Nanobody mutations against a bacterial PIN domain: what each one did at the interface

Target, PIN domain-containing protein (Bacteria): MRILFDTNVLLDALLARAPHQHNAVRLLDAVETGRLEGCLAATTLTTLAYFLERAYGPAQTRDDLAHLLRRFEVLPVTRQTIEAALGAGWKDFEDAVLHEAARLADADSLVTRNAPDFRAATLSVYTPAELLAALA
Starting nanobody (VHH): QVQLQESGGGLVQPGGSLRLSCAASGFTIRTYILRWYRQAPGEEREFVAFIGPWIGSTNYADSVKGRFTISRDNGKNTLYLQMNSLKPEDTAVYFCVASEGGDRDSWGQGTQVTVSS

Predicted complex (target, then binder):
Amino acid sequence: MRILFDTNVLLDALLARAPHQHNAVRLLDAVETGRLEGCLAATTLTTLAYFLERAYGPAQTRDDLAHLLRRFEVLPVTRQTIEAALGAGWKDFEDAVLHEAARLADADSLVTRNAPDFRAATLSVYTPAELLAALA
Amino acid sequence: QVQLQESGGGLVQPGGSLRLSCAASGFTIRTYILRWYRQAPGEEREFVAFIGPWIGSTNYADSVKGRFTISRDNGKNTLYLQMNSLKPEDTAVYFCVASEGGDRDSWGQGTQVTVSS
Repeated sequence: MRILFDTNVLLDALLARAPHQHNAVRLLDAVETGRLEGCLAATTLTTLAYFLERAYGPAQTRDDLAHLLRRFEVLPVTRQTIEAALGAGWKDFEDAVLHEAARLADADSLVTRNAPDFRAATLSVYTPAELLAALA
Repeated sequence: QVQLQESGGGLVQPGGSLRLSCAASGFTIRTYILRWYRQAPGEEREFVAFIGPWIGSTNYADSVKGRFTISRDNGKNTLYLQMNSLKPEDTAVYFCVASEGGDRDSWGQGTQVTVSS
């Protein structure tokens, strides 16, 4: 099962953002052990770099990003992705880009802690708690 | 309740080594930002070392880089600080700290390290 991770799920885990970090870390562990096939949009990595550099500095950020690249499939964000996201008409453009990157790469689902923002999604959407329950 | 208990401090000669431990209870250390701080008499607390959640990427104060190593054992729920090539300037009370984003820090009570002839 190939799952696109919303950027905030990664930030919750990597920045210890309470109370969300616990489920986020459990999902990252599931990716590391092969229980999930994790996907990240290419734009997620640049957003992570911005926040992690501000929190932990550039050397640690490079190590964190390298670690993620060894565990996650990185999905392209191309002109086609952007055109599809613009055409979808979602209020939150970043969320539309994540959804369209997943859809164009034939991912099965998304995981996000804010499922209402993905109400218009055509893929299945899990919260972290729902996805963990489905893995049990 | 988040609780932290440091141990492993003591008196050591310059050039010596010590290993500090910080036993954690009431939480899983893997999901927290973990740090060591130290405080010499009459000084403010000084950052020593950091280990991030999940991946465990590390960062060090310049004054200890290359001499100190932060690590954790998730199975024992314990944070460590290996201190090598100790100098008199390293004399301080050492504290472990567990943090969540949003300024929720939990501090241990500290362990004394004294580097003296």

Both chains are numbered sequentially as shown. Nothing here was measured: the structures and the effects on binding are all computed, and no experiment has tested them.

The site is a groove between target helices, edged by the loop Ala16-Arg17-Ala18. Much of it is greasy (Leu14, Val25, Leu28, Leu68), but Asp29, Asp64, Gln60 and Gln21 add charged and polar spots. In the starting model, the binder's CDR2 fills most of the groove. Its Trp54 lies against Val25, Leu28, His67 and Leu68 and hydrogen-bonds to Asp29, while its Ser57 hydrogen-bonds to Asp64. From CDR1, binder Arg30 forms a salt bridge with Asp29. In CDR3, binder Glu100 sits by Ala18 and Gln21, and the backbone of Gly101 pairs with that of Ala16.

1. The first mutant carried Ser99Asn in CDR3, and its predicted binding was weaker, so the start remained the best design so far. Ser99 only grazed target Ala16, and so did Asn99. The contacts don't explain the loss.

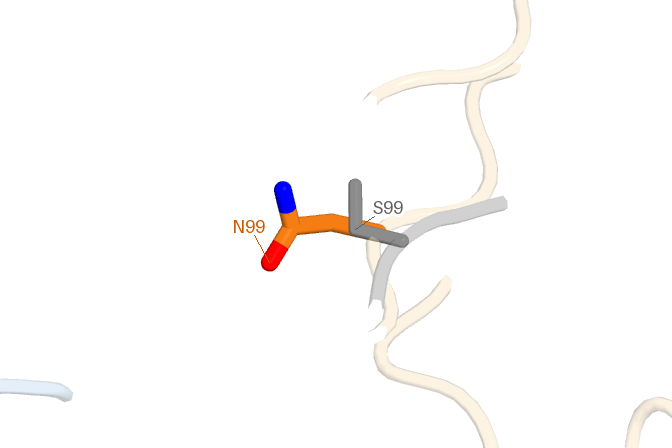
Close-up of Ser99Asn, with the old side chain in gray and the new one in orange; no target residue is close enough to be drawn. The close-ups each come from a single predicted structure, whose polar contacts are dashed; some don't hold up in repeat predictions, and the text doesn't count them.

2. Next came Ile29Leu in CDR1 together with Gly102Leu in CDR3. Predicted binding was stronger, and this double mutant became the best design so far. Residue 29 had no steady target contact before or after. Gly102 had none either, but Leu102 lightly touched target Ala55. The backbones of binder Ser57 and Gly101 also gained hydrogen bonds, to Gln60 and Leu15. A greasy side chain near Ala55 probably helps, though the two mutations were never separated.

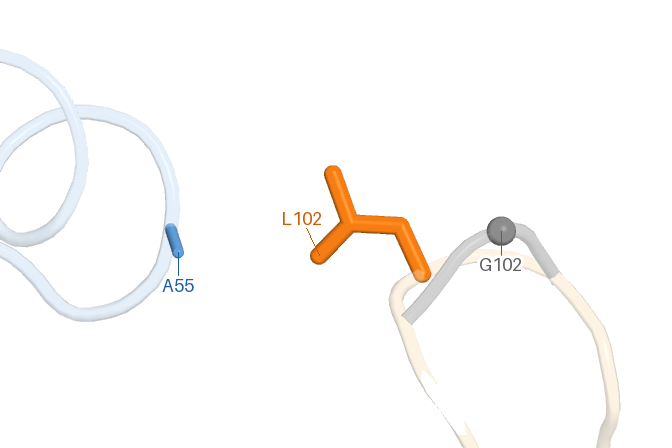
Close-up of Gly102Leu, with the old binder laid onto the new pose and target Ala55 drawn.

3. Ile33Val in CDR1 was paired with Thr58Gly in CDR2, and predicted binding was much weaker; the mutant was dropped. Ile33 had rested on target Ala16 and Tyr56, and the smaller Val33 kept only Tyr56. Residue 58 grazed Gln60 both before and after. Nearby, binder Ser57 lost its hydrogen bond to Asp64 and its packing on Gln60. Glycine's flexibility may have loosened this stretch of CDR2, but the pair can't say which mutation did the damage.

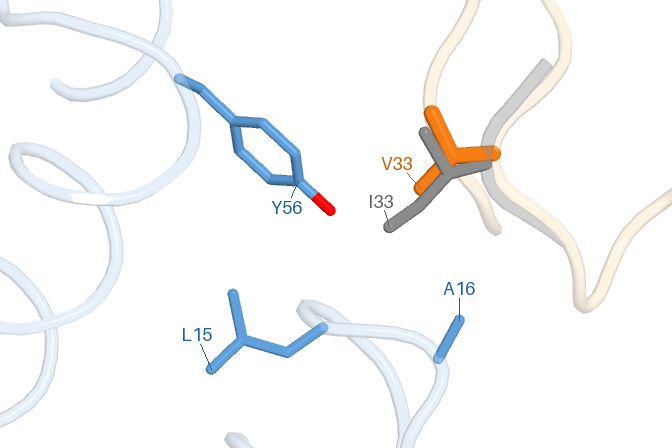
Close-up of Ile33Val, with target Leu15, Ala16 and Tyr56 drawn.

4. With Tyr32His in CDR1 and Glu100Asn in CDR3, predicted binding was again much weaker, and the best design so far stood. Before the change, Tyr32 brushed Ala16, Gln21 and His22, while Glu100 sat against Ala18 and hydrogen-bonded to Gln21. The mutant's pose was too uncertain to read new contacts from. Asn100 is shorter and uncharged, so it may not replace what Glu100 did, but the blame can't be assigned from this pair.

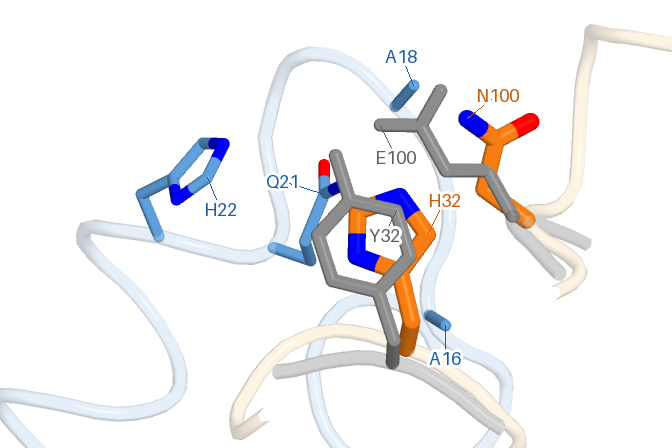
Close-up of Glu100Asn and Tyr32His, with target Ala16, Ala18, Gln21 and His22 drawn.

5. Tyr32Asn and Trp54Val, in CDR1 and CDR2, were made together, and predicted binding was weaker, so neither was kept. Asn32 touched only Ala16. Val54 still reached Val25 and Leu28 but lost His67, Leu68 and the hydrogen bond to Asp29. Binder Thr31 also lost its hydrogen bond to His22, while Leu102 settled more firmly on Ala55. Valine is probably too small to cover what tryptophan covered, although Tyr32Asn may have contributed.

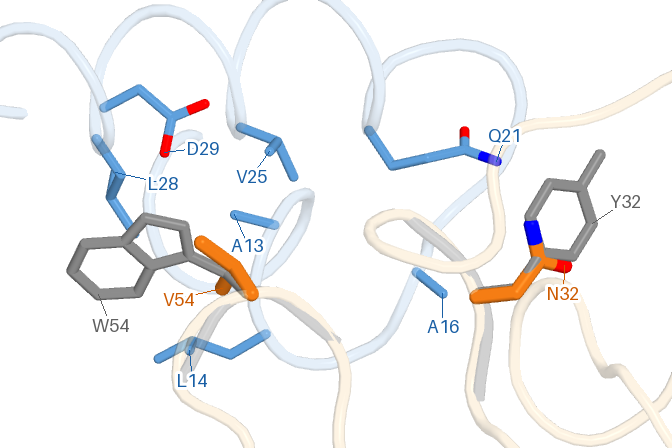
Close-up of Trp54Val and Tyr32Asn, with target residues including Val25, Leu28 and Asp29 drawn.

6. This mutant combined Pro53Phe in CDR2 with Gly101Leu in CDR3. Its predicted binding was much weaker, and it went no further. Pro53 had packed on target Leu14, and Gly101 had paired backbone to backbone with Leu15 and Ala16. No trustworthy placement came out for either new residue. Both replacements are far bulkier, so crowding is a fair guess, but the model can't show which one mattered.

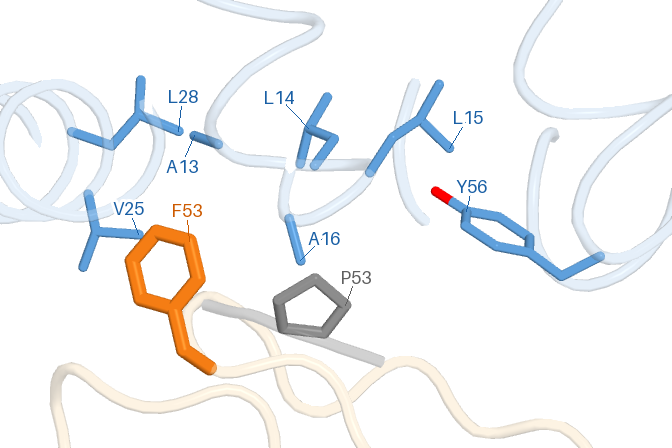
Close-up of Pro53Phe, with target residues including Leu14, Leu15 and Ala16 drawn.

7. Arg30Tyr in CDR1 was tested alone, and predicted binding hardly moved, so the arginine stayed. Arg30 had a salt bridge with target Asp29. Tyr30 replaced it with a hydrogen bond to Asp29 and packing on Val25 and Asp29, while binder Trp54 lost its contact with Leu68. The new contacts probably offset the lost charge pairing.

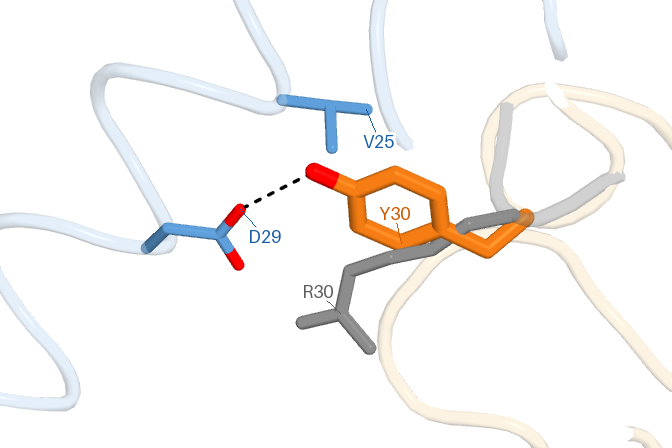
Close-up of Arg30Tyr, with target Val25 and Asp29 drawn.

8. Ile33Thr and Ser57Ala, in CDR1 and CDR2, gave much weaker predicted binding, and the best design so far was unchanged. Thr33 swapped greasy contact with Ala16 and Tyr56 for a hydrogen bond to Tyr56. Ala57 still packed on Gln60 but lost the hydrogen bond to Asp64 and the backbone one to Gln60. Binder Trp54 also lost Val25. Alanine cannot make a side-chain hydrogen bond to Asp64, which may be part of the cost; the share of each mutation is unknown.

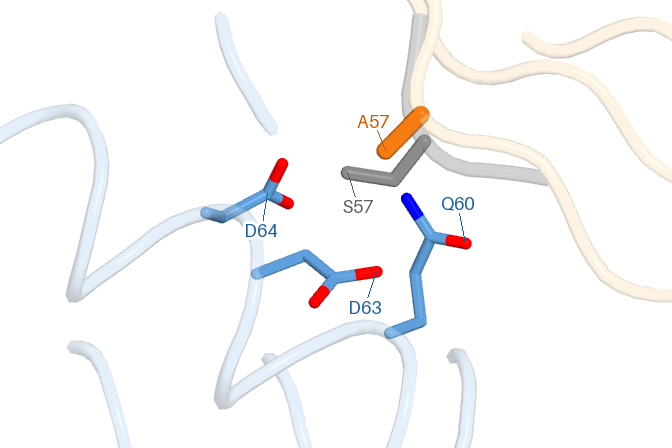
Close-up of Ser57Ala, with target Gln60, Asp63 and Asp64 drawn.

9. Gly101Thr in CDR3, a single mutation, left predicted binding weaker and was not carried forward. On paper little was lost: Thr101 kept the backbone pairing with Ala16, its side chain hydrogen-bonded to the backbone of Leu15, and it packed on Arg17. The contacts therefore don't account for the drop, though added bulk at a glycine position may carry a cost they don't show.

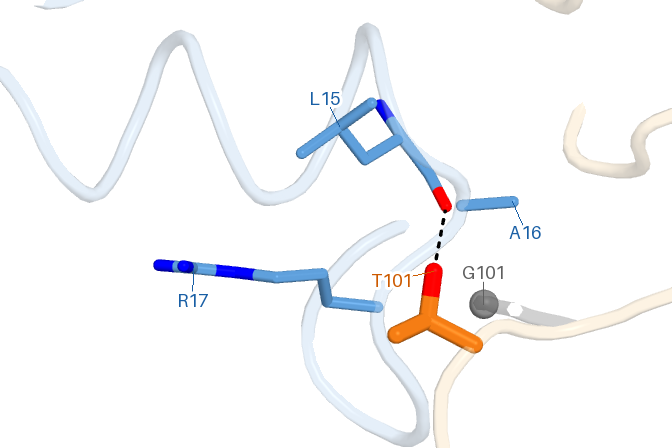
Close-up of Gly101Thr, with target Leu15, Ala16 and Arg17 drawn.

10. Two CDR1 mutations, Arg30Lys and Ile33Val, left predicted binding about the same, so the best design so far was kept. Lys30 held the salt bridge with Asp29 and added packing on Val25. Val33 lost Ala16 but kept Tyr56. Lysine keeps the positive charge, which likely explains why Asp29 remained satisfied. Since Ile33Val was tolerated here, Thr58Gly looks the likelier culprit in mutant 3, though that isn't proven.

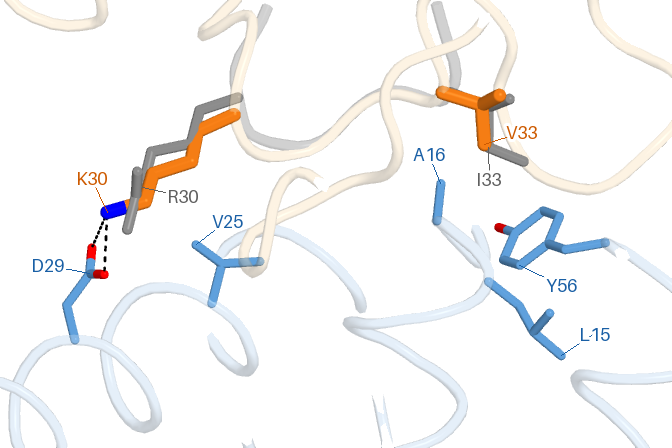
Close-up of Ile33Val and Arg30Lys, with target residues including Ala16, Val25, Asp29 and Tyr56 drawn.

11. Ile33Leu in CDR1 plus Gly101Phe in CDR3 came out with weaker predicted binding and was set aside. Leu33 kept Ala16 and Tyr56 and added Leu15. Phe101 packed on Leu15 and Arg17 and kept the backbone pairing with Ala16, but lost the one with Leu15. Losing that pairing may outweigh the extra packing, though the two mutations were not separated.

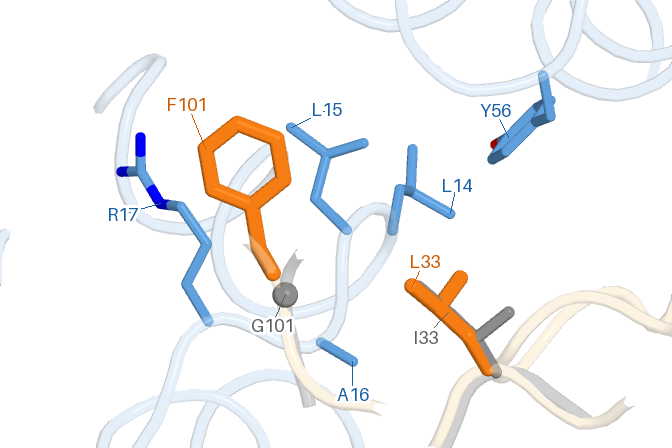
Close-up of Ile33Leu and Gly101Phe, with target residues including Leu15, Ala16, Arg17 and Tyr56 drawn.

12. Tyr32His in CDR1, now alone, gave predicted binding about equal to the best design so far, which was retained. His32 brushed the same Ala16, Gln21 and His22 as the tyrosine, though binder Thr31 lost its hydrogen bond to His22. Contacts this light probably leave little to lose. This also shifts suspicion for mutant 4 towards Glu100Asn.

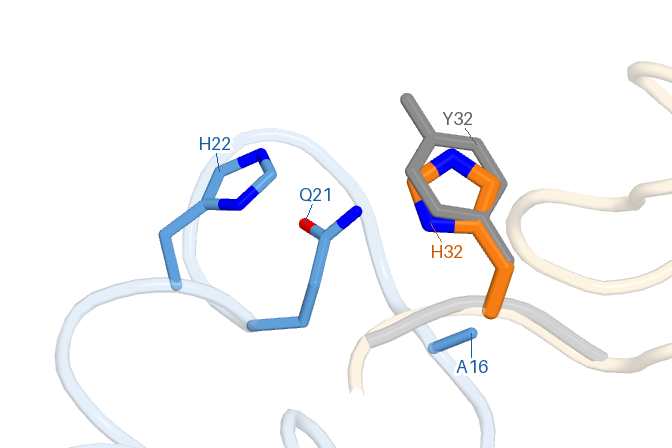
Close-up of Tyr32His, with target Ala16, Gln21 and His22 drawn.

13. Gly52Lys in CDR2 made predicted binding much stronger and became the best design so far. Gly52 had only grazed target Gln60. Lys52 packed on Tyr56, hydrogen-bonded to Gln60 and formed a salt bridge with Asp64. Around it, Thr58 gained a backbone hydrogen bond to Gln60 and Asn59 packed there, while Ser57 gave up its contacts with Gln60 and Ile55 its packing on Asp64. A positive charge facing Asp64 is the likely source of the gain.

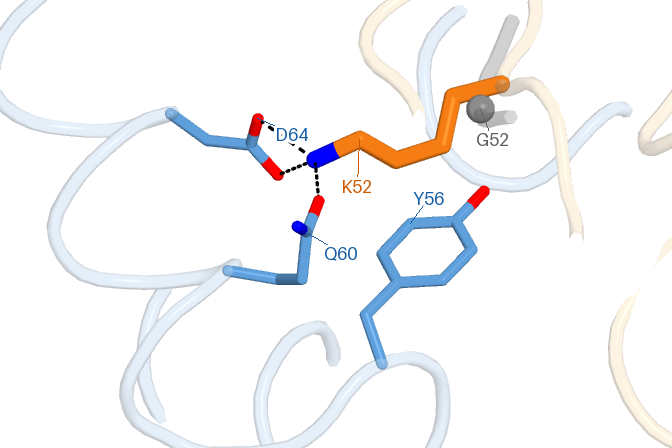
Close-up of Gly52Lys, with target Tyr56, Gln60 and Asp64 drawn.

14. On the Lys52 background, Tyr32Asn and Pro53Phe together gave much weaker predicted binding, so both were rejected. Tyr32 had been resting on His22 and Pro53 on Leu14. The model gave no reliable position for either replacement. Pro53Phe has now appeared in two badly weakened pairs, so its bulk is a reasonable suspect, but it was never tested alone.

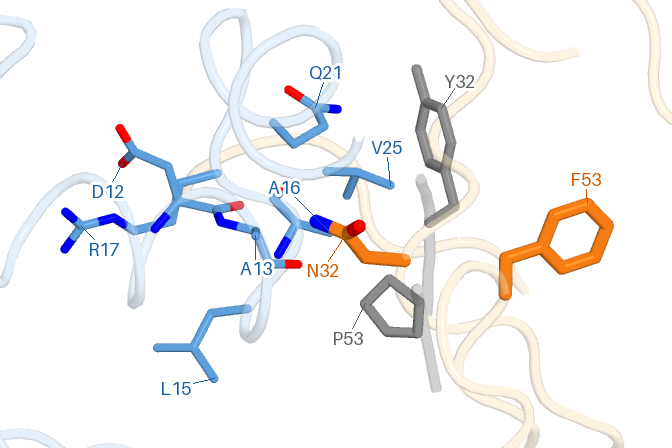
Close-up of Tyr32Asn and Pro53Phe, with the variant laid onto the earlier design's pose and target residues including Ala13, Leu15, Gln21 and Val25 drawn.

15. Trp54Met, a lone CDR2 mutation, made predicted binding much weaker, and the tryptophan stayed. Trp54 had covered Leu14, Val25, Leu28, His67 and Leu68 and hydrogen-bonded to Asp29. Met54 kept only Leu14 and Leu28. Binder Pro53, Thr58 and Glu100 lost contacts too. Methionine is greasy but lacks tryptophan's broad aromatic surface and its ability to hydrogen-bond, which fits the size of the loss.

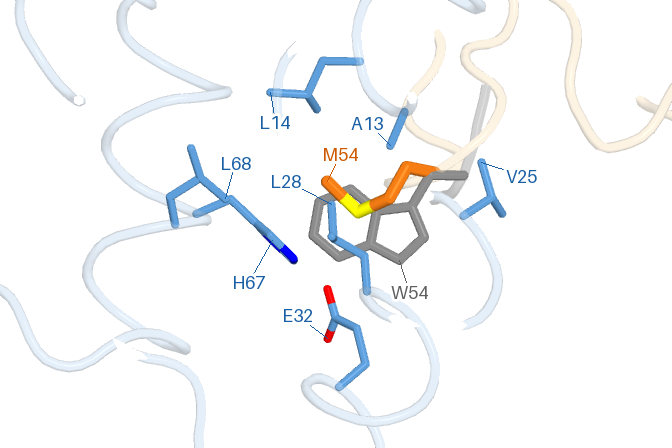
Close-up of Trp54Met, with target residues including Leu14, Val25, Leu28, His67 and Leu68 drawn.

16. Glu100Gln in CDR3 left predicted binding about the same, so the glutamate was kept. Glu100 had packed on target Ala18; Gln100 lightly touched Leu15, Ala16, Ala18 and Gln21, and binder Ile33 lost its packing on Ala16. Glutamine is close to glutamate in size, so the negative charge itself seems to matter little here.

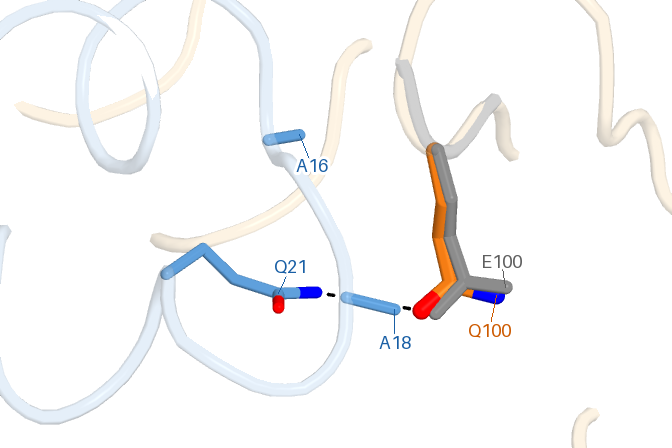
Close-up of Glu100Gln, with target Ala16, Ala18 and Gln21 drawn.

The overall best is therefore mutant 13, which carries Ile29Leu, Gly102Leu and Gly52Lys. Its predicted binding is much stronger than that of the start.

Final design: QVQLQESGGGLVQPGGSLRLSCAASGFTLRTYILRWYRQAPGEEREFVAFIKPWIGSTNYADSVKGRFTISRDNGKNTLYLQMNSLKPEDTAVYFCVASEGLDRDSWGQGTQVTVSS

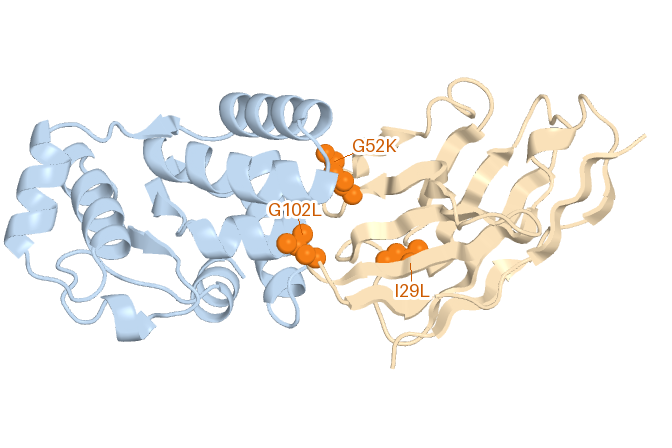
The whole final complex, with the target in pale blue, the binder in pale orange and the side chains that differ from the start as orange spheres.

What does this target want from a binder? The predictions favor a large aromatic at position 54 to fill the greasy groove: methionine alone was much weaker, and valine was weaker in a pair. They favor a lysine at 52 to meet Asp64 and Gln60. Position 30 should engage Asp29, and arginine, tyrosine or lysine all seem able to, the last judged only alongside Ile33Val. Position 33 suits a greasy side chain; valine was tolerated in one pair, while threonine appeared only in a poor one. Leucine at 102 is a sensible choice near Ala55, though it was tested only with Ile29Leu.

As for what to avoid, keep glycine at 101, since threonine alone weakened predicted binding and both pairs with larger greasy residues there did too. Keep proline at 53, and be wary of Ser57Ala and Thr58Gly, remembering that all of these were judged only in pairs. Position 32 accepts histidine, while asparagine there remains unresolved. Position 100 accepts glutamine, but the shorter asparagine is doubtful. Ser99 is best left alone, even though the contacts don't say why.